# Antibody substitutions against deoxyribosyltransferase

Target, deoxyribosyltransferase (residues written without a prefix): MPTKHAIISQPMKGVDPDKVKLQREKAETAVRAAGYEPIDTVYEEDFKYDVNNDVVNPALWHMGLALMRLSKAHMIYMCDGWDTTRGCTLEHQAALAFGVDIMYETN

Starting antibody Fv (H: heavy, L: light, each numbered sequentially): VH: EVQLVESGGGVVQPGGSLRLSCAVSGFTSNNYSSHWVRQAPGKGLDWVSLIIFSIDNKYYADSVKGRFTISRDSSKNSLYLQMNSLRTEDTALYYCAKTPYGYERGKSPARQIWGQGTMVTVSS VL: DIQMTQSPSSLSASVGDRVTITCRASQSIFLLLNWYQQKPGKAPKLLIYVANLLGSGVPSRFSGSGSGTDFTLTISSLQPEDFATYYCQQSEDGIYTFGPGTKVDIK

Computed backbone of the complex, before any changes:
Amino acid sequence: MPTKHAIISQPMKGVDPDKVKLQREKAETAVRAAGYEPIDTVYEEDFKYDVNNDVVNPALWHMGLALMRLSKAHMIYMCDGWDTTRGCTLEHQAALAFGVDIMYETN
Amino acid sequence: EVQLVESGGGVVQPGGSLRLSCAVSGFTSNNYSSHWVRQAPGKGLDWVSLIIFSIDNKYYADSVKGRFTISRDSSKNSLYLQMNSLRTEDTALYYCAKTPYGYERGKSPARQIWGQGTMVTVSS
Amino acid sequence: DIQMTQSPSSLSASVGDRVTITCRASQSIFLLLNWYQQKPGKAPKLLIYVANLLGSGVPSRFSGSGSGTDFTLTISSLQPEDFATYYCQQSEDGIYTFGPGTKVDIK
Repeated sequence: MPTKHAIISQPMKGVDPDKVKLQREKAETAVRAAGYEPIDTVYEEDFKYDVNNDVVNPALWHMGLALMRLSKAHMIYMCDGWDTTRGCTLEHQAALAFGVDIMYETN
Repeated sequence: EVQLVESGGGVVQPGGSLRLSCAVSGFTSNNYSSHWVRQAPGKGLDWVSLIIFSIDNKYYADSVKGRFTISRDSSKNSLYLQMNSLRTEDTALYYCAKTPYGYERGKSPARQIWGQGTMVTVSS
Repeated sequence: DIQMTQSPSSLSASVGDRVTITCRASQSIFLLLNWYQQKPGKAPKLLIYVANLLGSGVPSRFSGSGSGTDFTLTISSLQPEDFATYYCQQSEDGIYTFGPGTKVDIK
């Protein structure tokens, strides 16, 4: 049985980490209800740009990781507030450009 | 068929307070971005405040920080703007706006719903 | 704060004309720009979001372009119902700023 995967795109800048986690849990429920499995990621390595000493732009390096994870997904789920951050907006642009299905947070 | 109705406007003296409400009919959602936007008579649009419901993050224009507070009551599906220390330059028609994204694959997501506004007049 | 300017402040045009309105941000906002139309006595209507994506139900004669600091709204063939005031709006980091508006009148 082929499993369809989804990436959850959520704004994190200026947001309480506990609220980010709660938003993630709600998004995972909605994604599973739509028939997708959220991609499980290893966050500790994703946030340590100093592991690679040749990184000049850490934000861009993290964006690269986000796009590599997106390449494994059939759909991207855009959390509320996505259109106020560059990272989420870049993921949205990539989905449009490369034909990844887009689902948006609703109530 | 979702409709927004603003209320709570009126005439008040400088230094006074008002509480605006925005009621949603036809559909309920706790996950919509909700804005207050104002427009002085004959002038342009002036953004006031945003709440991103899903993360309960609140943002304010510099001109209203410390005086205005955006809030919500999810049990009543209502948005509020508490306006304190009002000034004559706060005189405007106040709109609420929501961006409900109801999205299936391939459908455009960008639909905003605006109310008709409630008038606030601050004069001495 | 990010300041937004628009040019021109007003213009007169005939039905069928191609109309171009520009918007400039005081610093780069990537693609985080919206365009709105407002008719007298009415609430604003979203036309364009994320610089170049059409809002729901917006006619294809409207288009947006640009990124960074300079943005353009184009109406390819002006219609009688397009006489209105047009506003740009940036949304970076959840702080929204409207431009001063461009009034489009019948010639």

All structures and outcomes here come from computational prediction, and no affinity was measured.

## CDR-H3 and partner loops

In trial 1, the H:p.Tyr101His variant, set against the starting design, was predicted to be an equivalent binder. The CDR-H3 tyrosine had hydrogen-bonded to Asp83 and rested against Tyr104. Histidine kept the bond, suggesting that a smaller polar ring could stand in, but lost the packing. Elsewhere, L:Tyr49 met Trp82 and the salt bridge from H:Asp56 to Lys19 disappeared. The starting design remained the current lead.

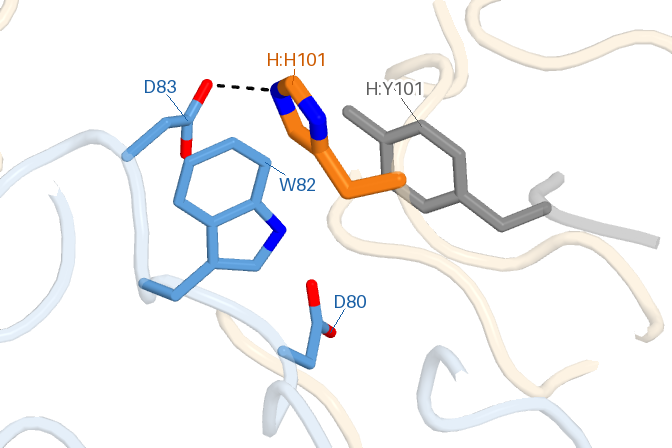
H:p.Tyr101His near Asp80, Trp82 and Asp83, with the old binder laid onto the new pose, the old side chain gray, the new one orange and target residues blue. Here and below, any dashes link polar atoms that lie close in one sampled model; some don't hold up in repeat predictions, and the text doesn't count them.

Relative to the current lead, H:p.Arg105Leu + L:p.Val50Leu (trial 2) probably bound worse in the model. H:Arg105 had formed a salt bridge with Asp101, while L:Val50 in CDR-L2 lay against Trp82. The variant could not be placed reliably, so lost charge pairing and crowding of the tryptophan were only possible causes.

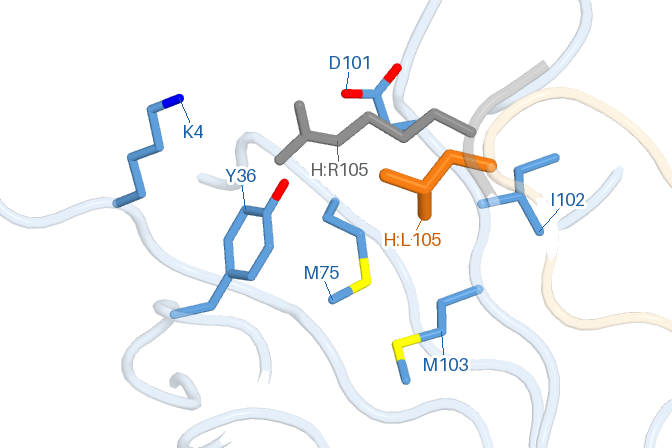
H:p.Arg105Leu with Asp101, Ile102 and Met103.

Incorporating H:p.Asn31Tyr + H:p.Tyr101Phe in trial 3 was predicted to leave affinity about the same. In CDR-H1, tyrosine gave up the asparagine's hydrogen bond to the Asn107 backbone and only grazed that residue. H:Phe101 stayed against Tyr104 but had no hydroxyl for Asp83, and the H:Asp56 salt bridge also lapsed. Opposing effects may have cancelled, and neither substitution was kept.

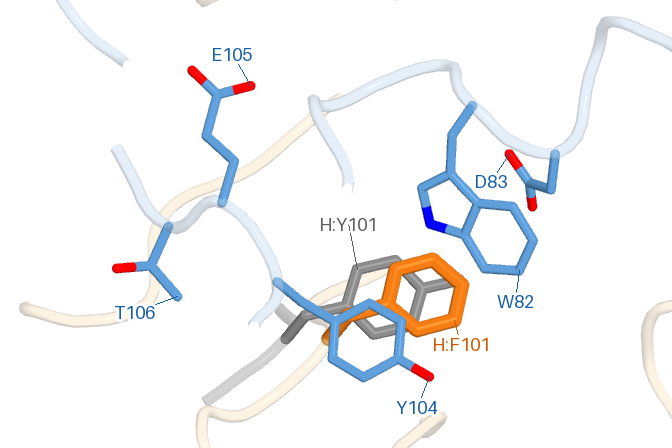
H:p.Tyr101Phe with Trp82, Asp83 and Tyr104.

Trial 4 set H:p.Tyr101Arg + L:p.Phe30Ser against the current lead, and the variant was predicted to bind far more weakly. It removed both the ring beside Tyr104 and the CDR-L1 ring covering Arg86, Thr89 and Leu90 on a target helix. No dependable pose emerged. Lost nonpolar packing was a plausible cause, though neither site could be singled out.

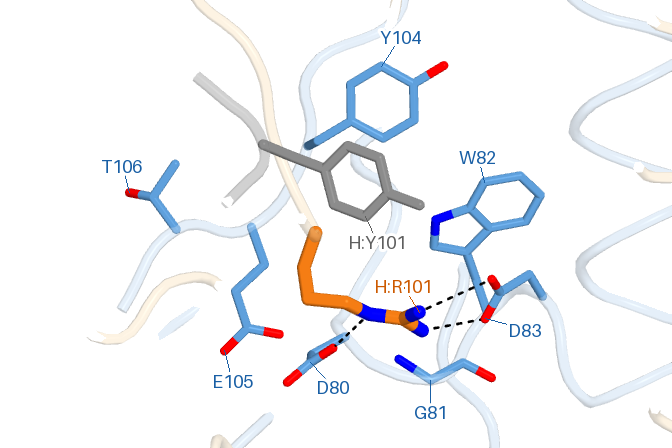
H:p.Tyr101Arg with Trp82, Asp83 and Tyr104.

## CDR-H2 and the light-chain loops

In trial 5, H:p.Ile55Lys rendered the modelled binder far less sticky toward the target. This CDR-H2 isoleucine had nestled against Val15 and Gln23. The new binding mode was uncertain, but a charged group would probably be a poor substitute in such a nonpolar contact.

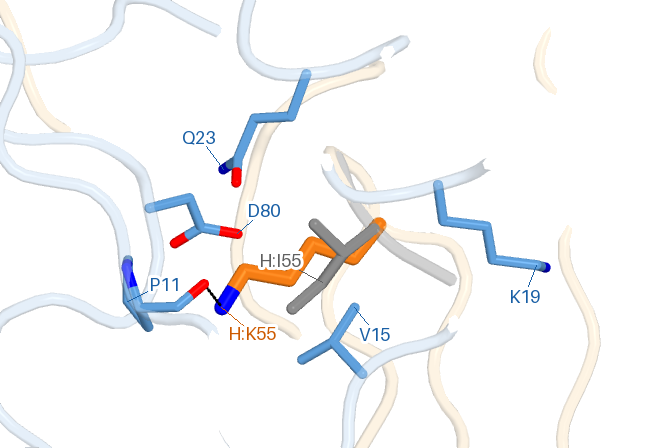
H:p.Ile55Lys with Val15, Lys19 and Gln23.

The L:p.Leu31Phe variant of trial 6 was predicted to be a much weaker binder than the current lead. The CDR-L1 leucine had leaned on Gln93. A rigid, larger ring may not have fitted against this helix, although there was no trustworthy pose to confirm a clash.

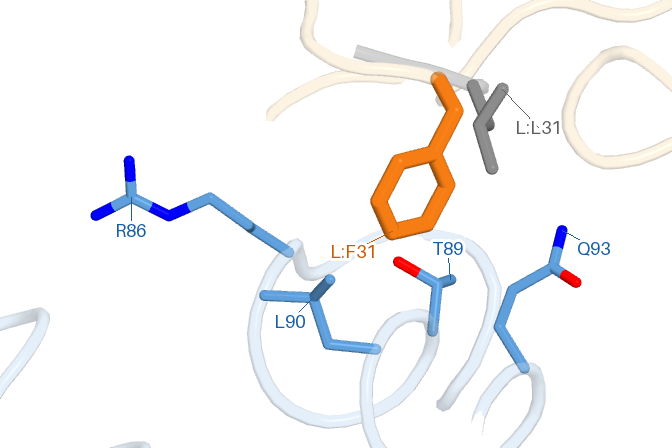
L:p.Leu31Phe with Thr89, Leu90 and Gln93.

Compared with the current lead, H:p.Ile55Glu + H:p.Glu104Arg (trial 7) was expected to bind far worse. H:Glu104 in CDR-H3 had only brushed Ile102, whereas H:Ile55 had made firm contact with Val15 and Gln23. The pose was unresolved and the arginine may have contributed, but together with trial 5 this suggested that H:55 disfavored charge of either sign.

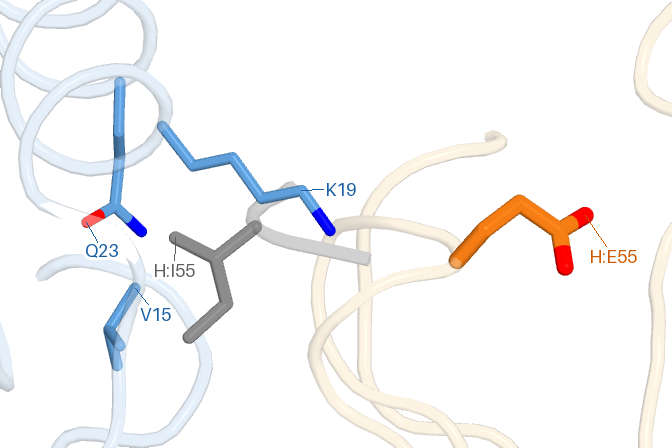
H:p.Ile55Glu with Val15, Lys19 and Gln23, the variant laid onto the earlier design's pose.

Introducing H:p.Asp56Asn + L:p.Leu32Gln in trial 8 sharply reduced predicted affinity. The CDR-H2 aspartate had engaged Lys19 through a salt bridge and a backbone hydrogen bond, and the CDR-L1 leucine had covered Thr85 and Thr89. The substitutions removed a charge and made a nonpolar contact polar. Either could have mattered, and the complex was too uncertain to interpret.

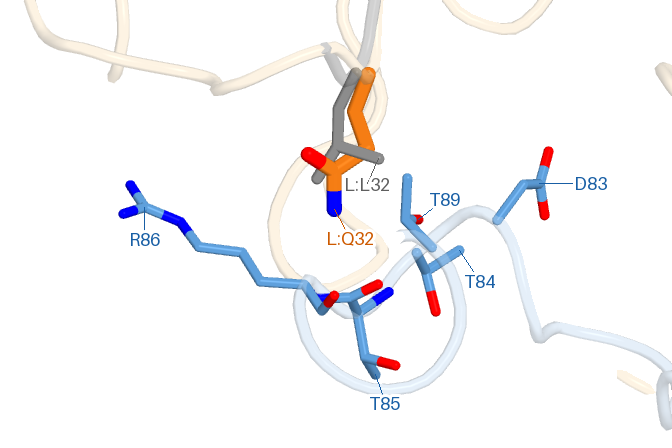
L:p.Leu32Gln with Thr84, Thr85 and Thr89.

Trial 9 compared L:p.Asp93Pro with the current lead, and computed binding was far weaker. The CDR-L3 aspartate had paired with Lys13 while its backbone hydrogen-bonded to that of Thr84. Proline lacks both the charge and a backbone NH, and it constrains the loop, which may explain why no convincing pose was found.

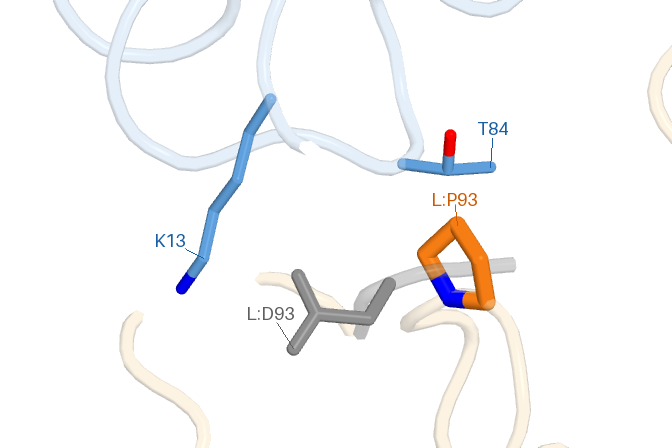
L:p.Asp93Pro with Lys13 and Thr84.

## Around CDR-H3 and CDR-L1

In trial 10, H:p.Pro100Gly made the binder stickier in the prediction. Neither residue at this CDR-H3 position touched the target consistently, and H:Ser33 lost a backbone hydrogen bond to Asp80, so the contacts did not explain the gain. Glycine may have let the loop settle more comfortably. This variant became the current lead.

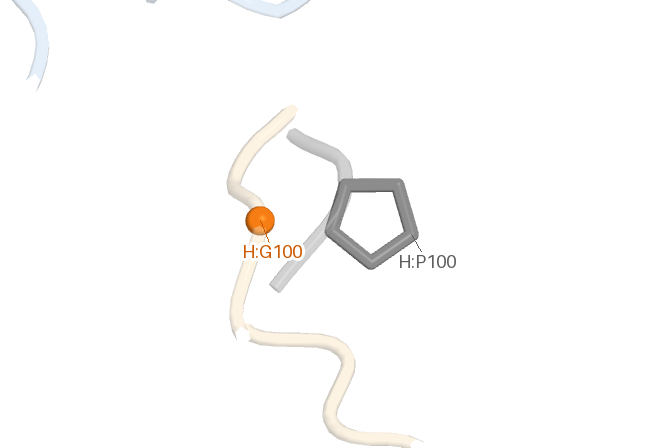
H:p.Pro100Gly, with no target residue close enough to be drawn.

Set against this new lead, the H:p.Asp56Gln + L:p.Leu31Ser variant (trial 11) was a roughly equivalent binder in the model and was not adopted. H:Gln56 lay against Lys19 without the former salt bridge or backbone bond, while L:Ser31 replaced packing on Gln93 with a hydrogen bond. H:Asn31 gained a backbone bond to Asn107, and H:Tyr103 met Asp101 and Ile102. The charge at H:56 thus seemed dispensable here, casting some suspicion on L:Gln32 in trial 8.

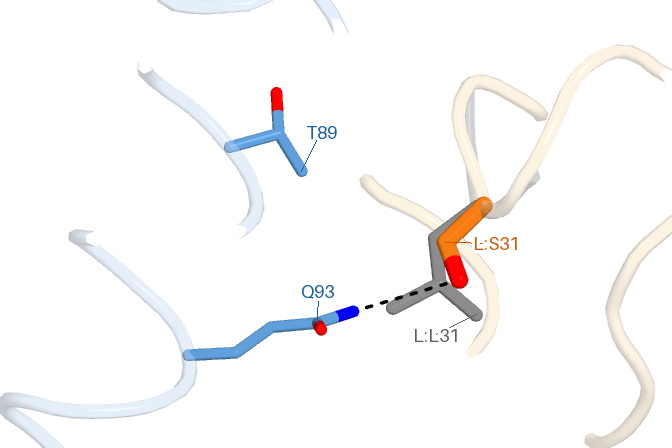
L:p.Leu31Ser with Thr89 and Gln93.

Relative to the current lead, L:p.Phe30Met (trial 12) was expected to bind about the same. Methionine still covered Arg86 and Leu90, though not Thr89. In CDR-H3, H:Tyr103 gained contact with Asp101 and Ile102, and H:Ser108 with Leu96. A sizeable nonpolar side chain apparently sufficed at L:30, but phenylalanine stayed.

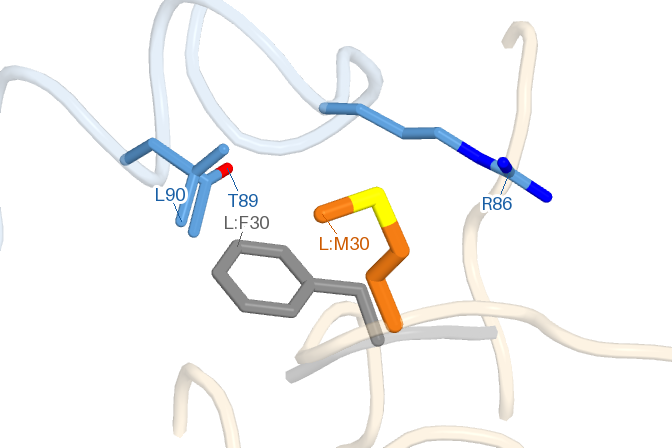
L:p.Phe30Met with Arg86, Thr89 and Leu90.

Incorporating H:p.Tyr101Phe alone in trial 13 boosted predicted affinity. Like tyrosine in the current lead, phenylalanine sat against Trp82, Asp83 and Tyr104, but without the hydrogen bond to Asp83. That bond may not have repaid the cost of stripping water from the hydroxyl. The same substitution had brought no net gain in trial 3, where it accompanied H:Tyr31 and H:Pro100, so context probably mattered. This time it was carried forward.

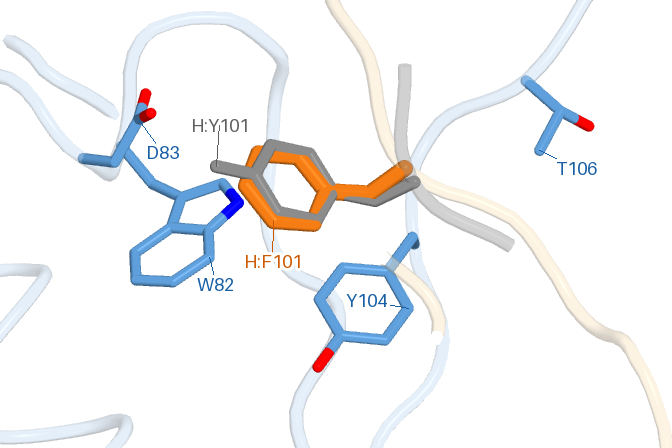
H:p.Tyr101Phe with Trp82, Asp83, Tyr104 and Thr106.

## The heavy chain from Asp80 to Asn107

Trial 14 tested H:p.Asn31Thr + H:p.Ser54Lys against the current lead, and the variant was predicted to bind far more weakly. H:Thr31 preserved the contact with Asn107. In CDR-H2, lysine lost the serine's hydrogen bonds to Gln23 and Glu105. Although it lay against Asp80 and Glu105, it also brought positive charge close to Lys26, making it the likelier, though unproven, cause.

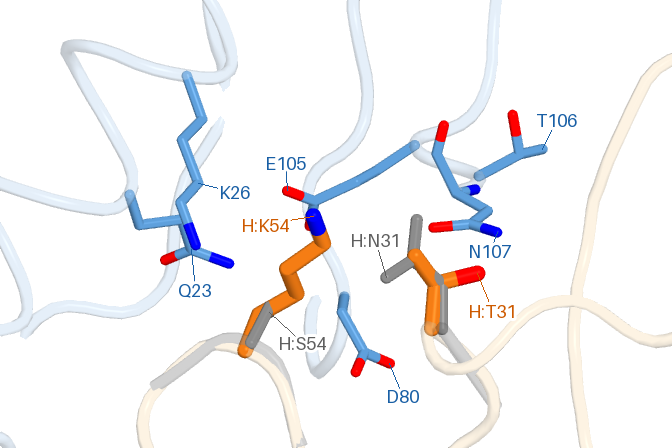
H:p.Asn31Thr + H:p.Ser54Lys with Gln23, Lys26, Asp80, Glu105 and Asn107.

In trial 15, H:p.Ser33Arg + H:p.Gly102Ser rendered the modelled binder stickier. In CDR-H1, serine had hydrogen-bonded to Asp80, whereas the longer, positive arginine packed against it and formed salt bridges with both Asp80 and Asp83. H:102 only skimmed Tyr104 and Thr106 before and after. The contacts pointed to the arginine, but the effects were not separated, and both substitutions joined the current lead.

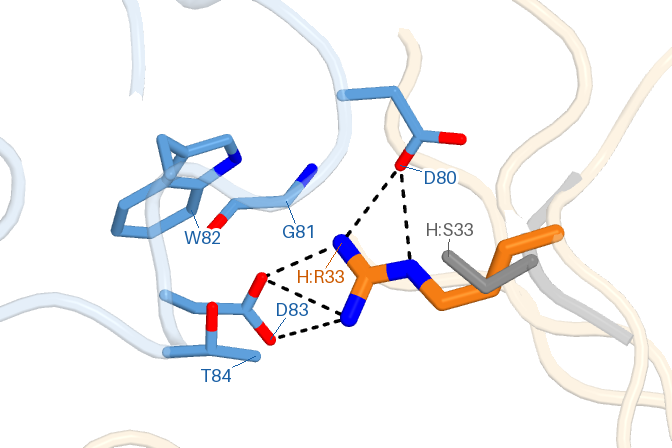
H:p.Ser33Arg with Asp80, Trp82 and Asp83.

The H:p.Arg33His variant of trial 16 was predicted to be a weaker binder than the current lead. Histidine touched Asp80 and hydrogen-bonded to it through side chain and backbone, but the salt bridges were gone. Nearby, H:Tyr32 gained contact with Thr106 and H:Asn31 left Asn107. This single change suggested that arginine's charge and reach suited the acidic loop, and arginine was retained.

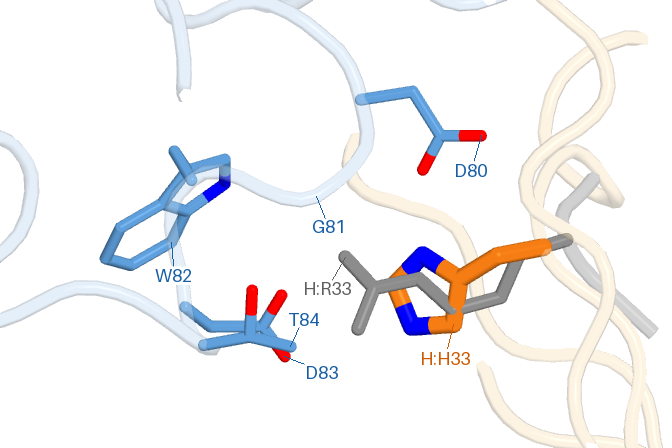
H:p.Arg33His with Asp80, Trp82 and Asp83.

Compared with the current lead, H:p.Tyr103Gln (trial 17) probably bound about the same in the model. By then this CDR-H3 tyrosine made only glancing contact with the strand bearing Ile102 and Tyr104. Glutamine did likewise, also brushing Met103, so there was apparently little to lose. The current lead was unchanged.

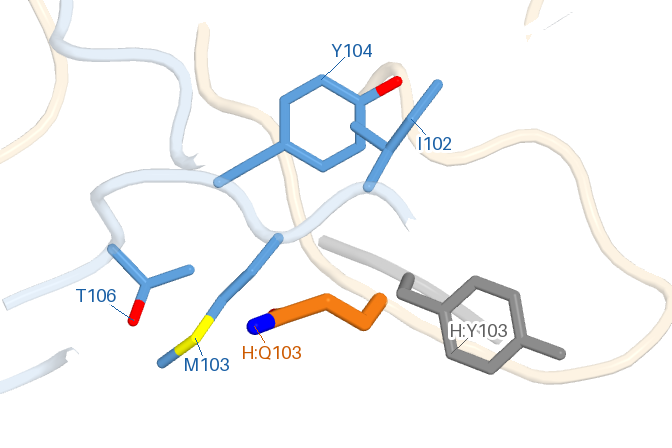
H:p.Tyr103Gln with Ile102, Met103 and Tyr104.

## What the target wants from a binder

The best design came from trial 15 and carried H:p.Ser33Arg + H:p.Pro100Gly + H:p.Tyr101Phe + H:p.Gly102Ser. It had a confidently modelled interface and was predicted to bind far better than the starting design.

Final sequence: VH: EVQLVESGGGVVQPGGSLRLSCAVSGFTSNNYRSHWVRQAPGKGLDWVSLIIFSIDNKYYADSVKGRFTISRDSSKNSLYLQMNSLRTEDTALYYCAKTGFSYERGKSPARQIWGQGTMVTVSS VL: DIQMTQSPSSLSASVGDRVTITCRASQSIFLLLNWYQQKPGKAPKLLIYVANLLGSGVPSRFSGSGSGTDFTLTISSLQPEDFATYYCQQSEDGIYTFGPGTKVDIK

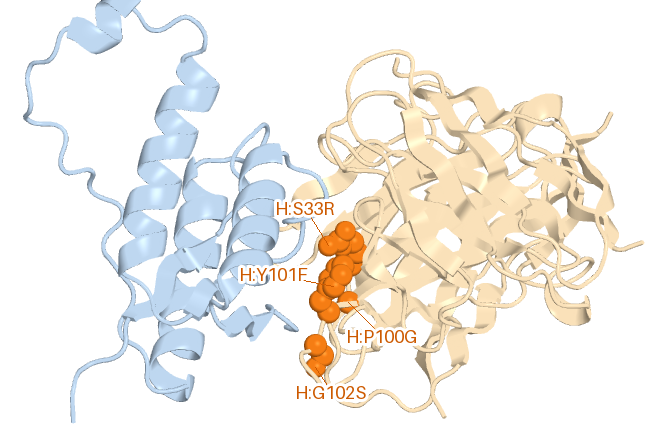
The whole final complex, with the target pale blue, the binder pale orange and side chains that differ from the start as orange spheres.

The predictions favored arginine at H:33, spanning Asp80 and Asp83, and phenylalanine at H:101, against Trp82 and Tyr104, with glycine preceding it at H:100. In CDR-H2, they favored a small hydrogen-bonding residue at H:54 for Gln23 and Glu105, and a nonpolar one at H:55 for Val15. On the light chain, they supported phenylalanine or methionine at L:30 against Arg86 and Leu90, leucine or possibly serine at L:31, and aspartate at L:93 for Lys13. Leucine at L:32 also seemed worth preserving, while H:56 and H:103 appeared more forgiving.

The predictions argued against lysine at H:55, a bulky ring at L:31, proline at L:93 and histidine in place of H:Arg33. Less certainly, because they were tested only in pairs, they also disfavored lysine at H:54, glutamate at H:55 and polar replacements at L:30 and L:32.